# Side-chain replacements in a minibinder against Theileria tubulin-specific chaperone A

Target, tubulin-specific chaperone A from Theileria (possibly a single domain): MEQEQTLHIKKGAIVRTMKEYSLYKKELQEAQSKFESVKATGEEHEVRAAMKILEESSAVLEDSKKRLTMIAMDLDQYMMEMMRTVEDSSDTMTDDTLFLECKSALEDLSRNHPEIEFRRS

Starting binder, 69 residues: GLAEVREALEQSEEEAARIVRRLFRRGMRFAQGDPEAQRVELEWALEVMQERDDPDEEVIEALREAIRQ

Backbone model:
């Protein structure tokens, strides 16, 4: 019961944070494109405004990346400990579906965002 | 509460507050209807503010108060 609630919370966190990270990556790309466009044709004030947005978008992405990495590492570690507990006892896992959904979320992260290194071994 | 956090973030002119405002706004939208997820977002926002070179103390206090609630 507490394991299921904890796994639900960690799954929710990684799913939400992956969506956020994806959007921040897109926003950085848009900010970079806007900056290059304005730099070529815009007045100095417009260039400075675009550069400020680009810098903010970069900082936001970096904070989101750190968070997604920590959340993924935390979920991965929790799942490894659950597997050790099952191996050390004859008990079966109480919610194989939720465990598999978490495993799928980590696989999606690896596939879609390979720059996120969350496994220590 | 959340209203005080949003007000403090909006009133701040610090760069740190602008960054946190973007992270917090999106995070709270995705955490809508989930009080535990909202608490996680408050704690994340506080951590980001505290790690910046230009933290806004009014924002930090609002975040701490909301976390205590």
């Amino acid at each position: 019961m507490e394991q299921e609630q904890t796994l639900h919370i960690k799954k929710g966190a990684i799913v939400r944070t992956m969506k956020e990270y994806s959007l921040y990556k897109k926003e950085l790309q848009e900010a970079q494109s806007k900056f290059e466009s304005v730099k070529a044709t815009g007045e100095e004030h417009e260039v400075r405004a675009a550069m400020k947005i680009l810098e903010e978008s970069s900082a936001v992405l970096e904070d989101s990346k750190k968070r997604l990495t920590m959340i993924a590492m935390d979920l991965d570690q929790y799942m490894m400990e659950m597997m050790r507990t099952v191996e050390d006892s004859s008990d079966t896992m109480t919610d194989d579906t939720l465990f598999l959904e978490c495993k799928s979320a980590l696989e999606d992260l690896s596939r879609n965002h390979p720059e996120i290194e969350f496994r220590r071994s | 509460g959340l209203a005080e956090v949003r007000e403090a973030l909006e009133q701040s002119e610090e760069e740190a507050a602008r960054i946190v405002r973007r992270l917090f706004r999106r995070g709270m939208r995705f955490a809508q209807g989930d009080p535990e997820a909202q608490r996680v977002e408050l704690e994340w926002a506080l951590e980001v503010m505290q790690e910046r070179d230009d933290p806004d103390e009014e924002v930090i206090e609002a975040l701490r108060e909301a976390i205590r609630q």

All structures and binding changes described here were computed predictions, not measurements.

1. With R18K, I19Y and V40W, the predicted interface was far less stable than that of the starting design, the initial incumbent. On the binder's second helix, Arg18 had formed a salt bridge with target Glu56, and Ile19 had rested on target Ala59. The bulkier aromatics may have crowded the interface, but the variant could not be placed reliably, and it was discarded.

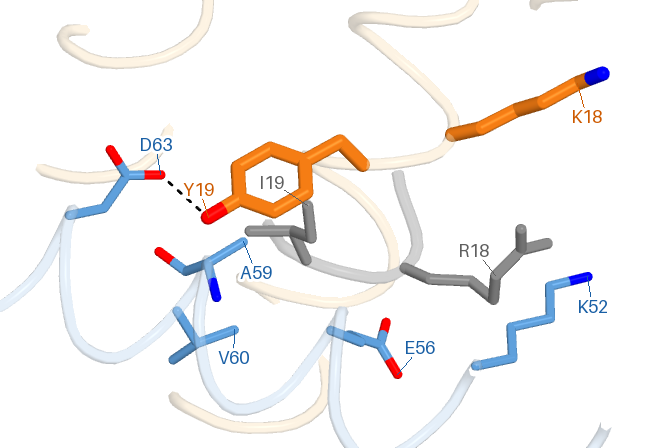
Binder replacements I19Y and R18K with target Lys52, Glu56 and Ala59; close-ups show old side chains in gray, new ones in orange and target residues in blue. The close-ups each come from a single predicted structure, whose polar contacts are dashed; the description keeps to bonds found in a majority of the models.

2. Introduced together, L23W, G27K and V48E were a large setback for predicted binding. Binder Leu23 had lain against target Tyr24 and Val60, and binder Val48 against target Asp63. No dependable complex emerged. Tryptophan may have been too large for the leucine's site, and glutamate may have been repelled by the aspartate. The incumbent stood.

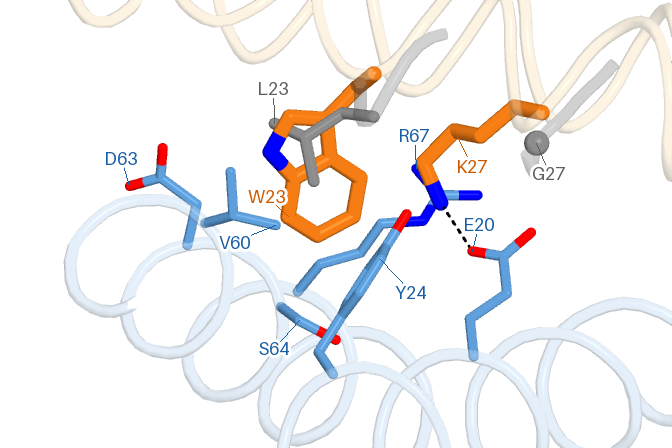
L23W and G27K with target Glu20, Tyr24 and Val60.

3. Given L23N, E36F and E51T, the binder was predicted to be a much looser partner and was not kept. Asparagine made the nonpolar position 23 polar, while threonine removed the charge that had paired binder Glu51 with target Lys66. Binder Glu36 had touched target Ile9, but the placement was too uncertain to show whether phenylalanine could do likewise.

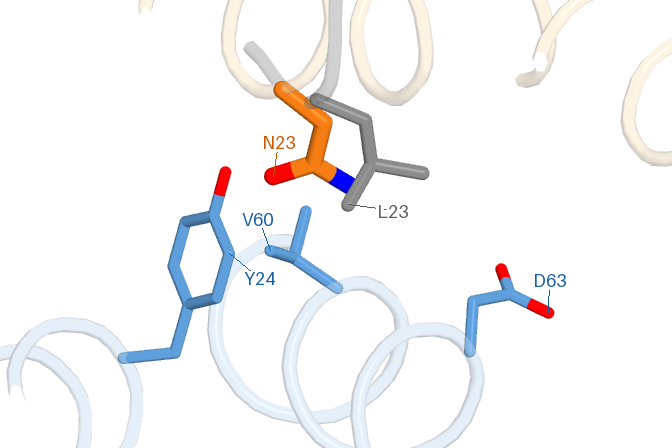
L23N, overlaid on the incumbent's pose, with target Tyr24, Val60 and Asp63.

4. When E36T and W44I were applied, modelled contact with the target weakened sharply. Trp44, on the binder's third helix, had leaned on target Ser64 and Arg67. A broad aromatic ring suits an arginine neighbor, and isoleucine may have offered too little surface, although threonine also shortened the reach toward target Ile9. The variant had no clear binding arrangement and was dropped.

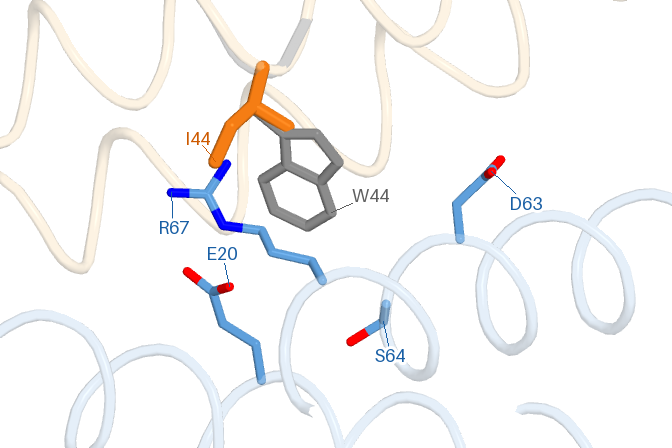
W44I, overlaid on the incumbent's pose, with target Asp63, Ser64 and Arg67.

5. R26V with A37M greatly impaired predicted binding. Binder Val26 still touched target Glu20, Leu23 and Tyr24 but lacked the arginine's salt bridge to target Glu27. Binder Arg22 also lost its hydrogen bond to the backbone of target Tyr24, and binder Phe30 its contact with target Leu23. Closer contact between binder Met37 and target Arg16 apparently did not compensate, and the incumbent remained.

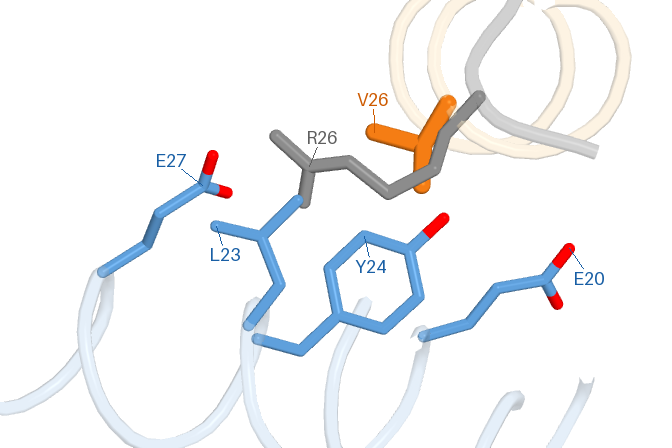
R26V with target Glu20, Leu23, Tyr24 and Glu27.

6. As a result of I19M, R22P and F30Y, much predicted affinity was lost. Binder Arg22 had paired with target Glu27, hydrogen-bonded to Ser57 and Tyr24, and lain along Val60. Proline cannot make those polar bonds and disrupts helices, so it was a likely cause. Without a trustworthy complex, the tyrosine could not be judged at binder Phe30's site among target Arg16, Lys19, Glu20 and Leu23. Nothing was retained.

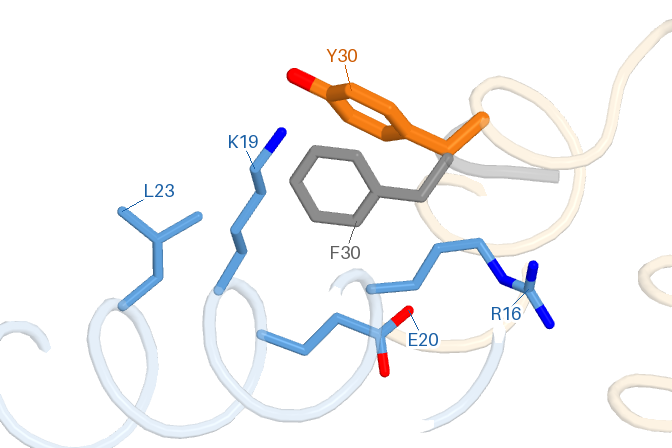
F30Y, overlaid on the incumbent's pose, with target Arg16, Lys19, Glu20 and Leu23.

7. After R18W and R26M, the modelled interface was much less stable, and the incumbent stayed. Binder Trp18 spread over target Glu56, Ala59 and Val60, and binder Met26 kept the arginine's packing partners. However, the arginines' salt bridges to target Glu56 and Glu27 were gone. As with Val26, the result suggested that nonpolar contact did not substitute for charge pairing.

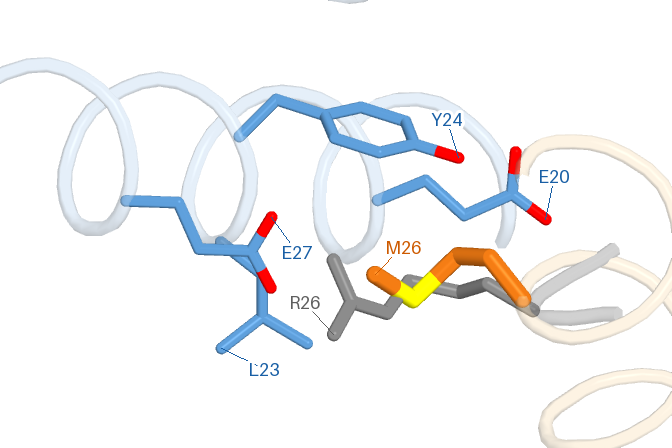
R26M with target Glu20, Leu23, Tyr24 and Glu27.

8. L23R, G27N and E41Y were a severe setback for computed binding and were rejected. Arginine put a charge where leucine had met target Tyr24 and Val60, and tyrosine removed the charge that had linked binder Glu41 to target Arg67. Binder Gly27 had only grazed target Glu20. The binder's position became uncertain, leaving the individual effects unresolved.

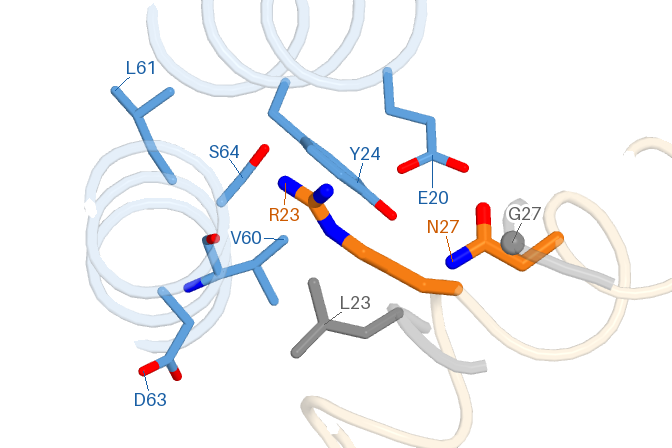
L23R and G27N, overlaid on the incumbent's pose, with target Glu20, Tyr24 and Val60.

9. With I19V, R26P and V40D, the target was expected to find the binder a far looser partner. Proline removed the charge facing target Glu27 and may have distorted the binder's second helix. Binder Val40 had made only marginal contact with target Arg67. No reliable arrangement was found, and the incumbent was unchanged.

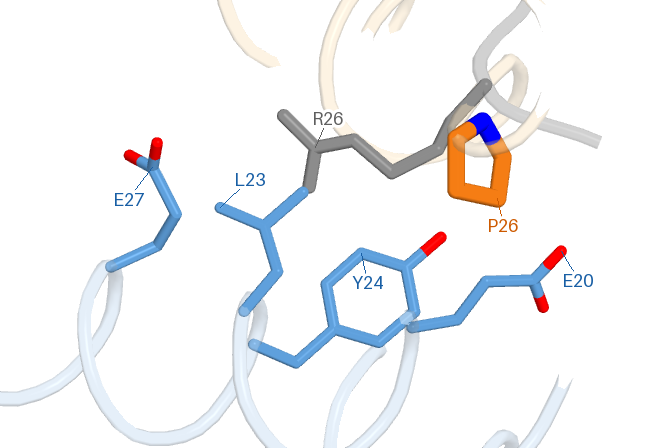
R26P with target Glu20, Leu23, Tyr24 and Glu27.

10. When R18K and I19T were applied, predicted contact weakened greatly despite the preserved charge. Lysine may have paired less well than arginine with target Glu56, or the smaller, polar threonine may have covered target Ala59 poorly. The model was too uncertain to distinguish these explanations, and the variant was set aside.

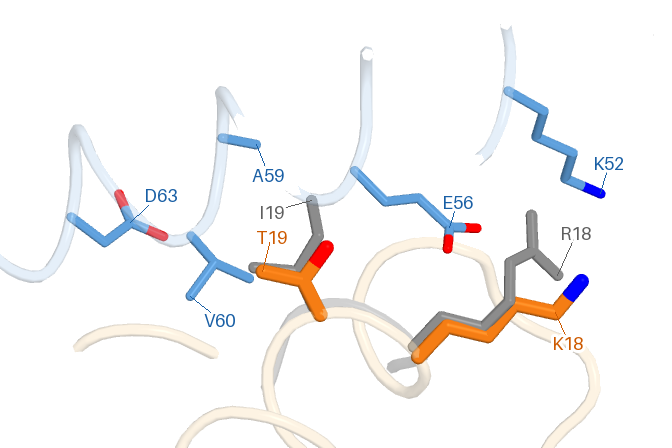
I19T and R18K with target Lys52, Glu56 and Ala59.

11. A37Q, E41G and W44F together severely impaired modelled binding and left no credible complex. Binder Glu41 and Trp44 had both engaged target Arg67. Glycine removed the charge and phenylalanine reduced the ring, which may have undermined that shared hold. Binder Ala37 had merely brushed target Arg16. The incumbent was kept.

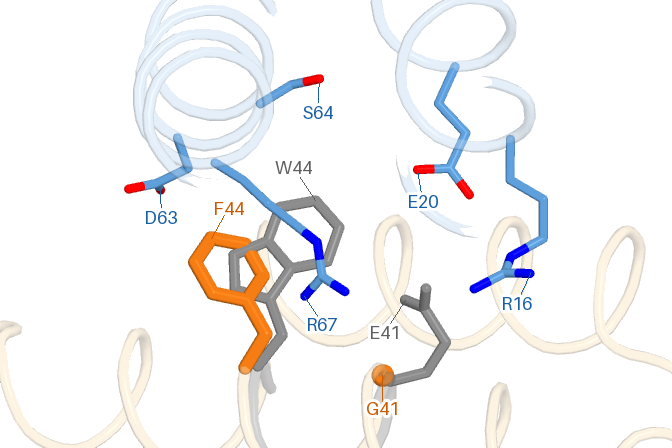
W44F and E41G, overlaid on the incumbent's pose, with target Glu20, Ser64 and Arg67.

12. As a result of L23F and E51M, predicted affinity fell steeply, and the variant was discarded. The binder moved to another surface, where its Phe23 met target Met83, Asp96, Phe99, Leu100 and Lys103, and its Met51 met target Met80 and Arg84. A poor fit against target Tyr24 and Val60, or loss of the bridge to target Lys66, may have disfavored the original site.

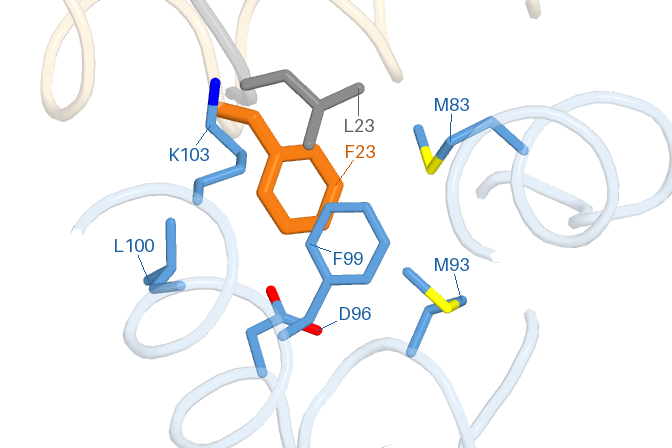
L23F with target Met83, Asp96, Phe99, Leu100 and Lys103, the earlier binder overlaid on the variant's pose.

13. With I19Y, D34I and W44F, the computed interface was far less stable and poorly defined. Tyrosine again enlarged the binder residue facing target Ala59, and phenylalanine reduced the ring beside target Arg67. Isoleucine removed a charge from a binder loop just within reach of target Arg16. Any of these could have contributed, and the starting design remained the incumbent.

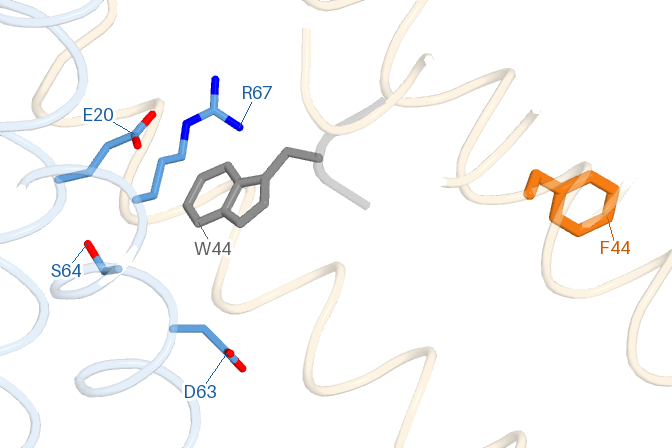
W44F, overlaid on the incumbent's pose, with target Asp63, Ser64 and Arg67.

14. Introduced together, E7R and V40D were an improvement for predicted binding, and this variant became the incumbent. Position 7, on the binder's first helix, had no consistent target contact before or after. Binder Asp40, like the valine, only skimmed target Arg67, though its negative charge may have suited that neighbor. Elsewhere, binder Asp34 gained a salt bridge to target Arg16, while binder Trp44 lost contact with target Ser64. The benefit may therefore have been indirect. The result also suggested that Asp40 had not been the main problem in variant 9.

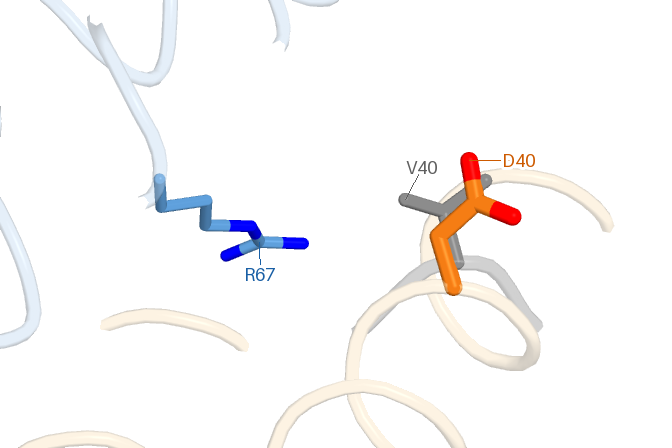
V40D with target Arg67.

15. With R29K, E47G and R52A added to the new incumbent, the binder was predicted to be a tighter partner, and all were carried forward. Binder positions 29 and 52 had no lasting target contact in either form, and glycine removed a faint contact between binder Glu47 and target Lys66. Binder Trp44 gained a hydrogen bond to target Asp63, while binder Ile19 and Val48 lost contact with target Val60 and Asp63, respectively. A small repositioning may have helped, but the replaced residues' own contacts did not explain the gain.

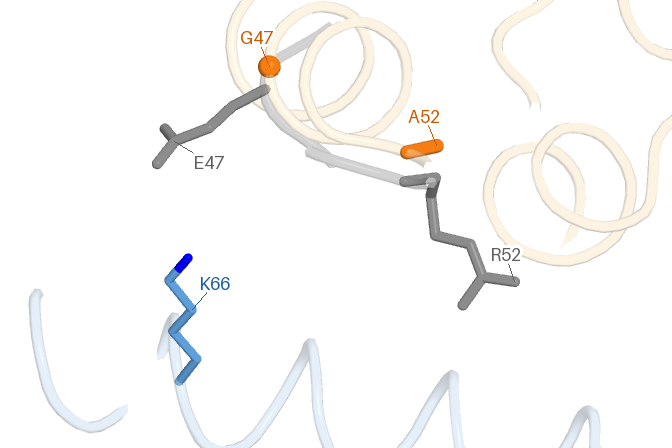
R52A and E47G with target Lys66.

16. When I19V and R26L were applied, modelled contact weakened markedly, and the incumbent stood. Valine shortened the side chain facing target Ala59, and leucine could not pair with target Glu27. The binder could not be located with confidence, but the outcome agreed with every other variant lacking binder Arg26.

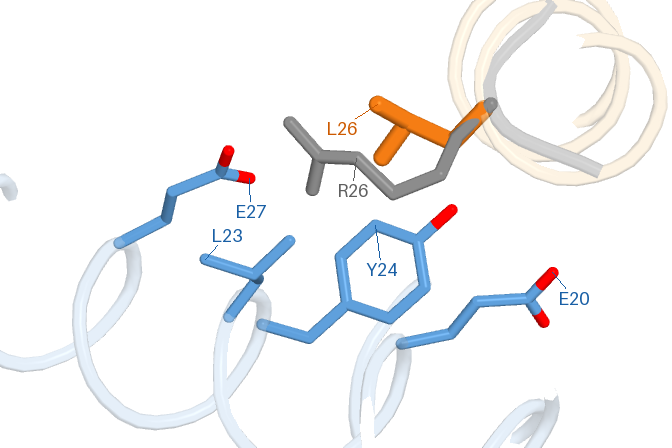
R26L, overlaid on the incumbent's pose, with target Glu20, Leu23, Tyr24 and Glu27.

The best design was variant 15, carrying E7R, R29K, V40D, E47G and R52A. Its interface was confidently modelled, and its predicted binding was far better than the starting design's.

Final binder: GLAEVRRALEQSEEEAARIVRRLFRRGMKFAQGDPEAQRDELEWALGVMQEADDPDEEVIEALREAIRQ

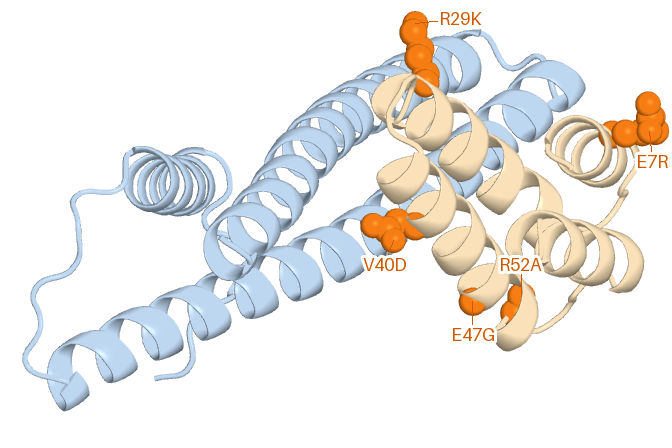
The final complex, with the target in pale blue, the binder in pale orange and side chains differing from the start as orange spheres.

The predictions favored a binder that met this helical target surface with paired charges around nonpolar contacts. On the binder's second helix, that meant arginines at 22 and 26 for target Glu27 and at 18 for target Glu56. Between them, medium-sized aliphatic residues were favored: Ile19 against target Ala59, and Leu23 against target Tyr24, Val60 and Asp63. Binder Phe30 supplied a ring against target Arg16, Lys19, Glu20 and Leu23. Acidic binder residues Asp34 and Glu41 paired with target Arg16 and Arg67, and binder Trp44 offered both a hydrogen bond to target Asp63 and a large surface against Arg67 and Met70.

The predictions disfavored uncharged residues at binder position 26, aromatic or polar residues at 23, changes to Ile19, smaller residues at 44 and proline in the second helix. Because every variant combined replacements, these preferences remained inferences. Both predicted gains came from changing peripheral positions while leaving the main contact residues in place.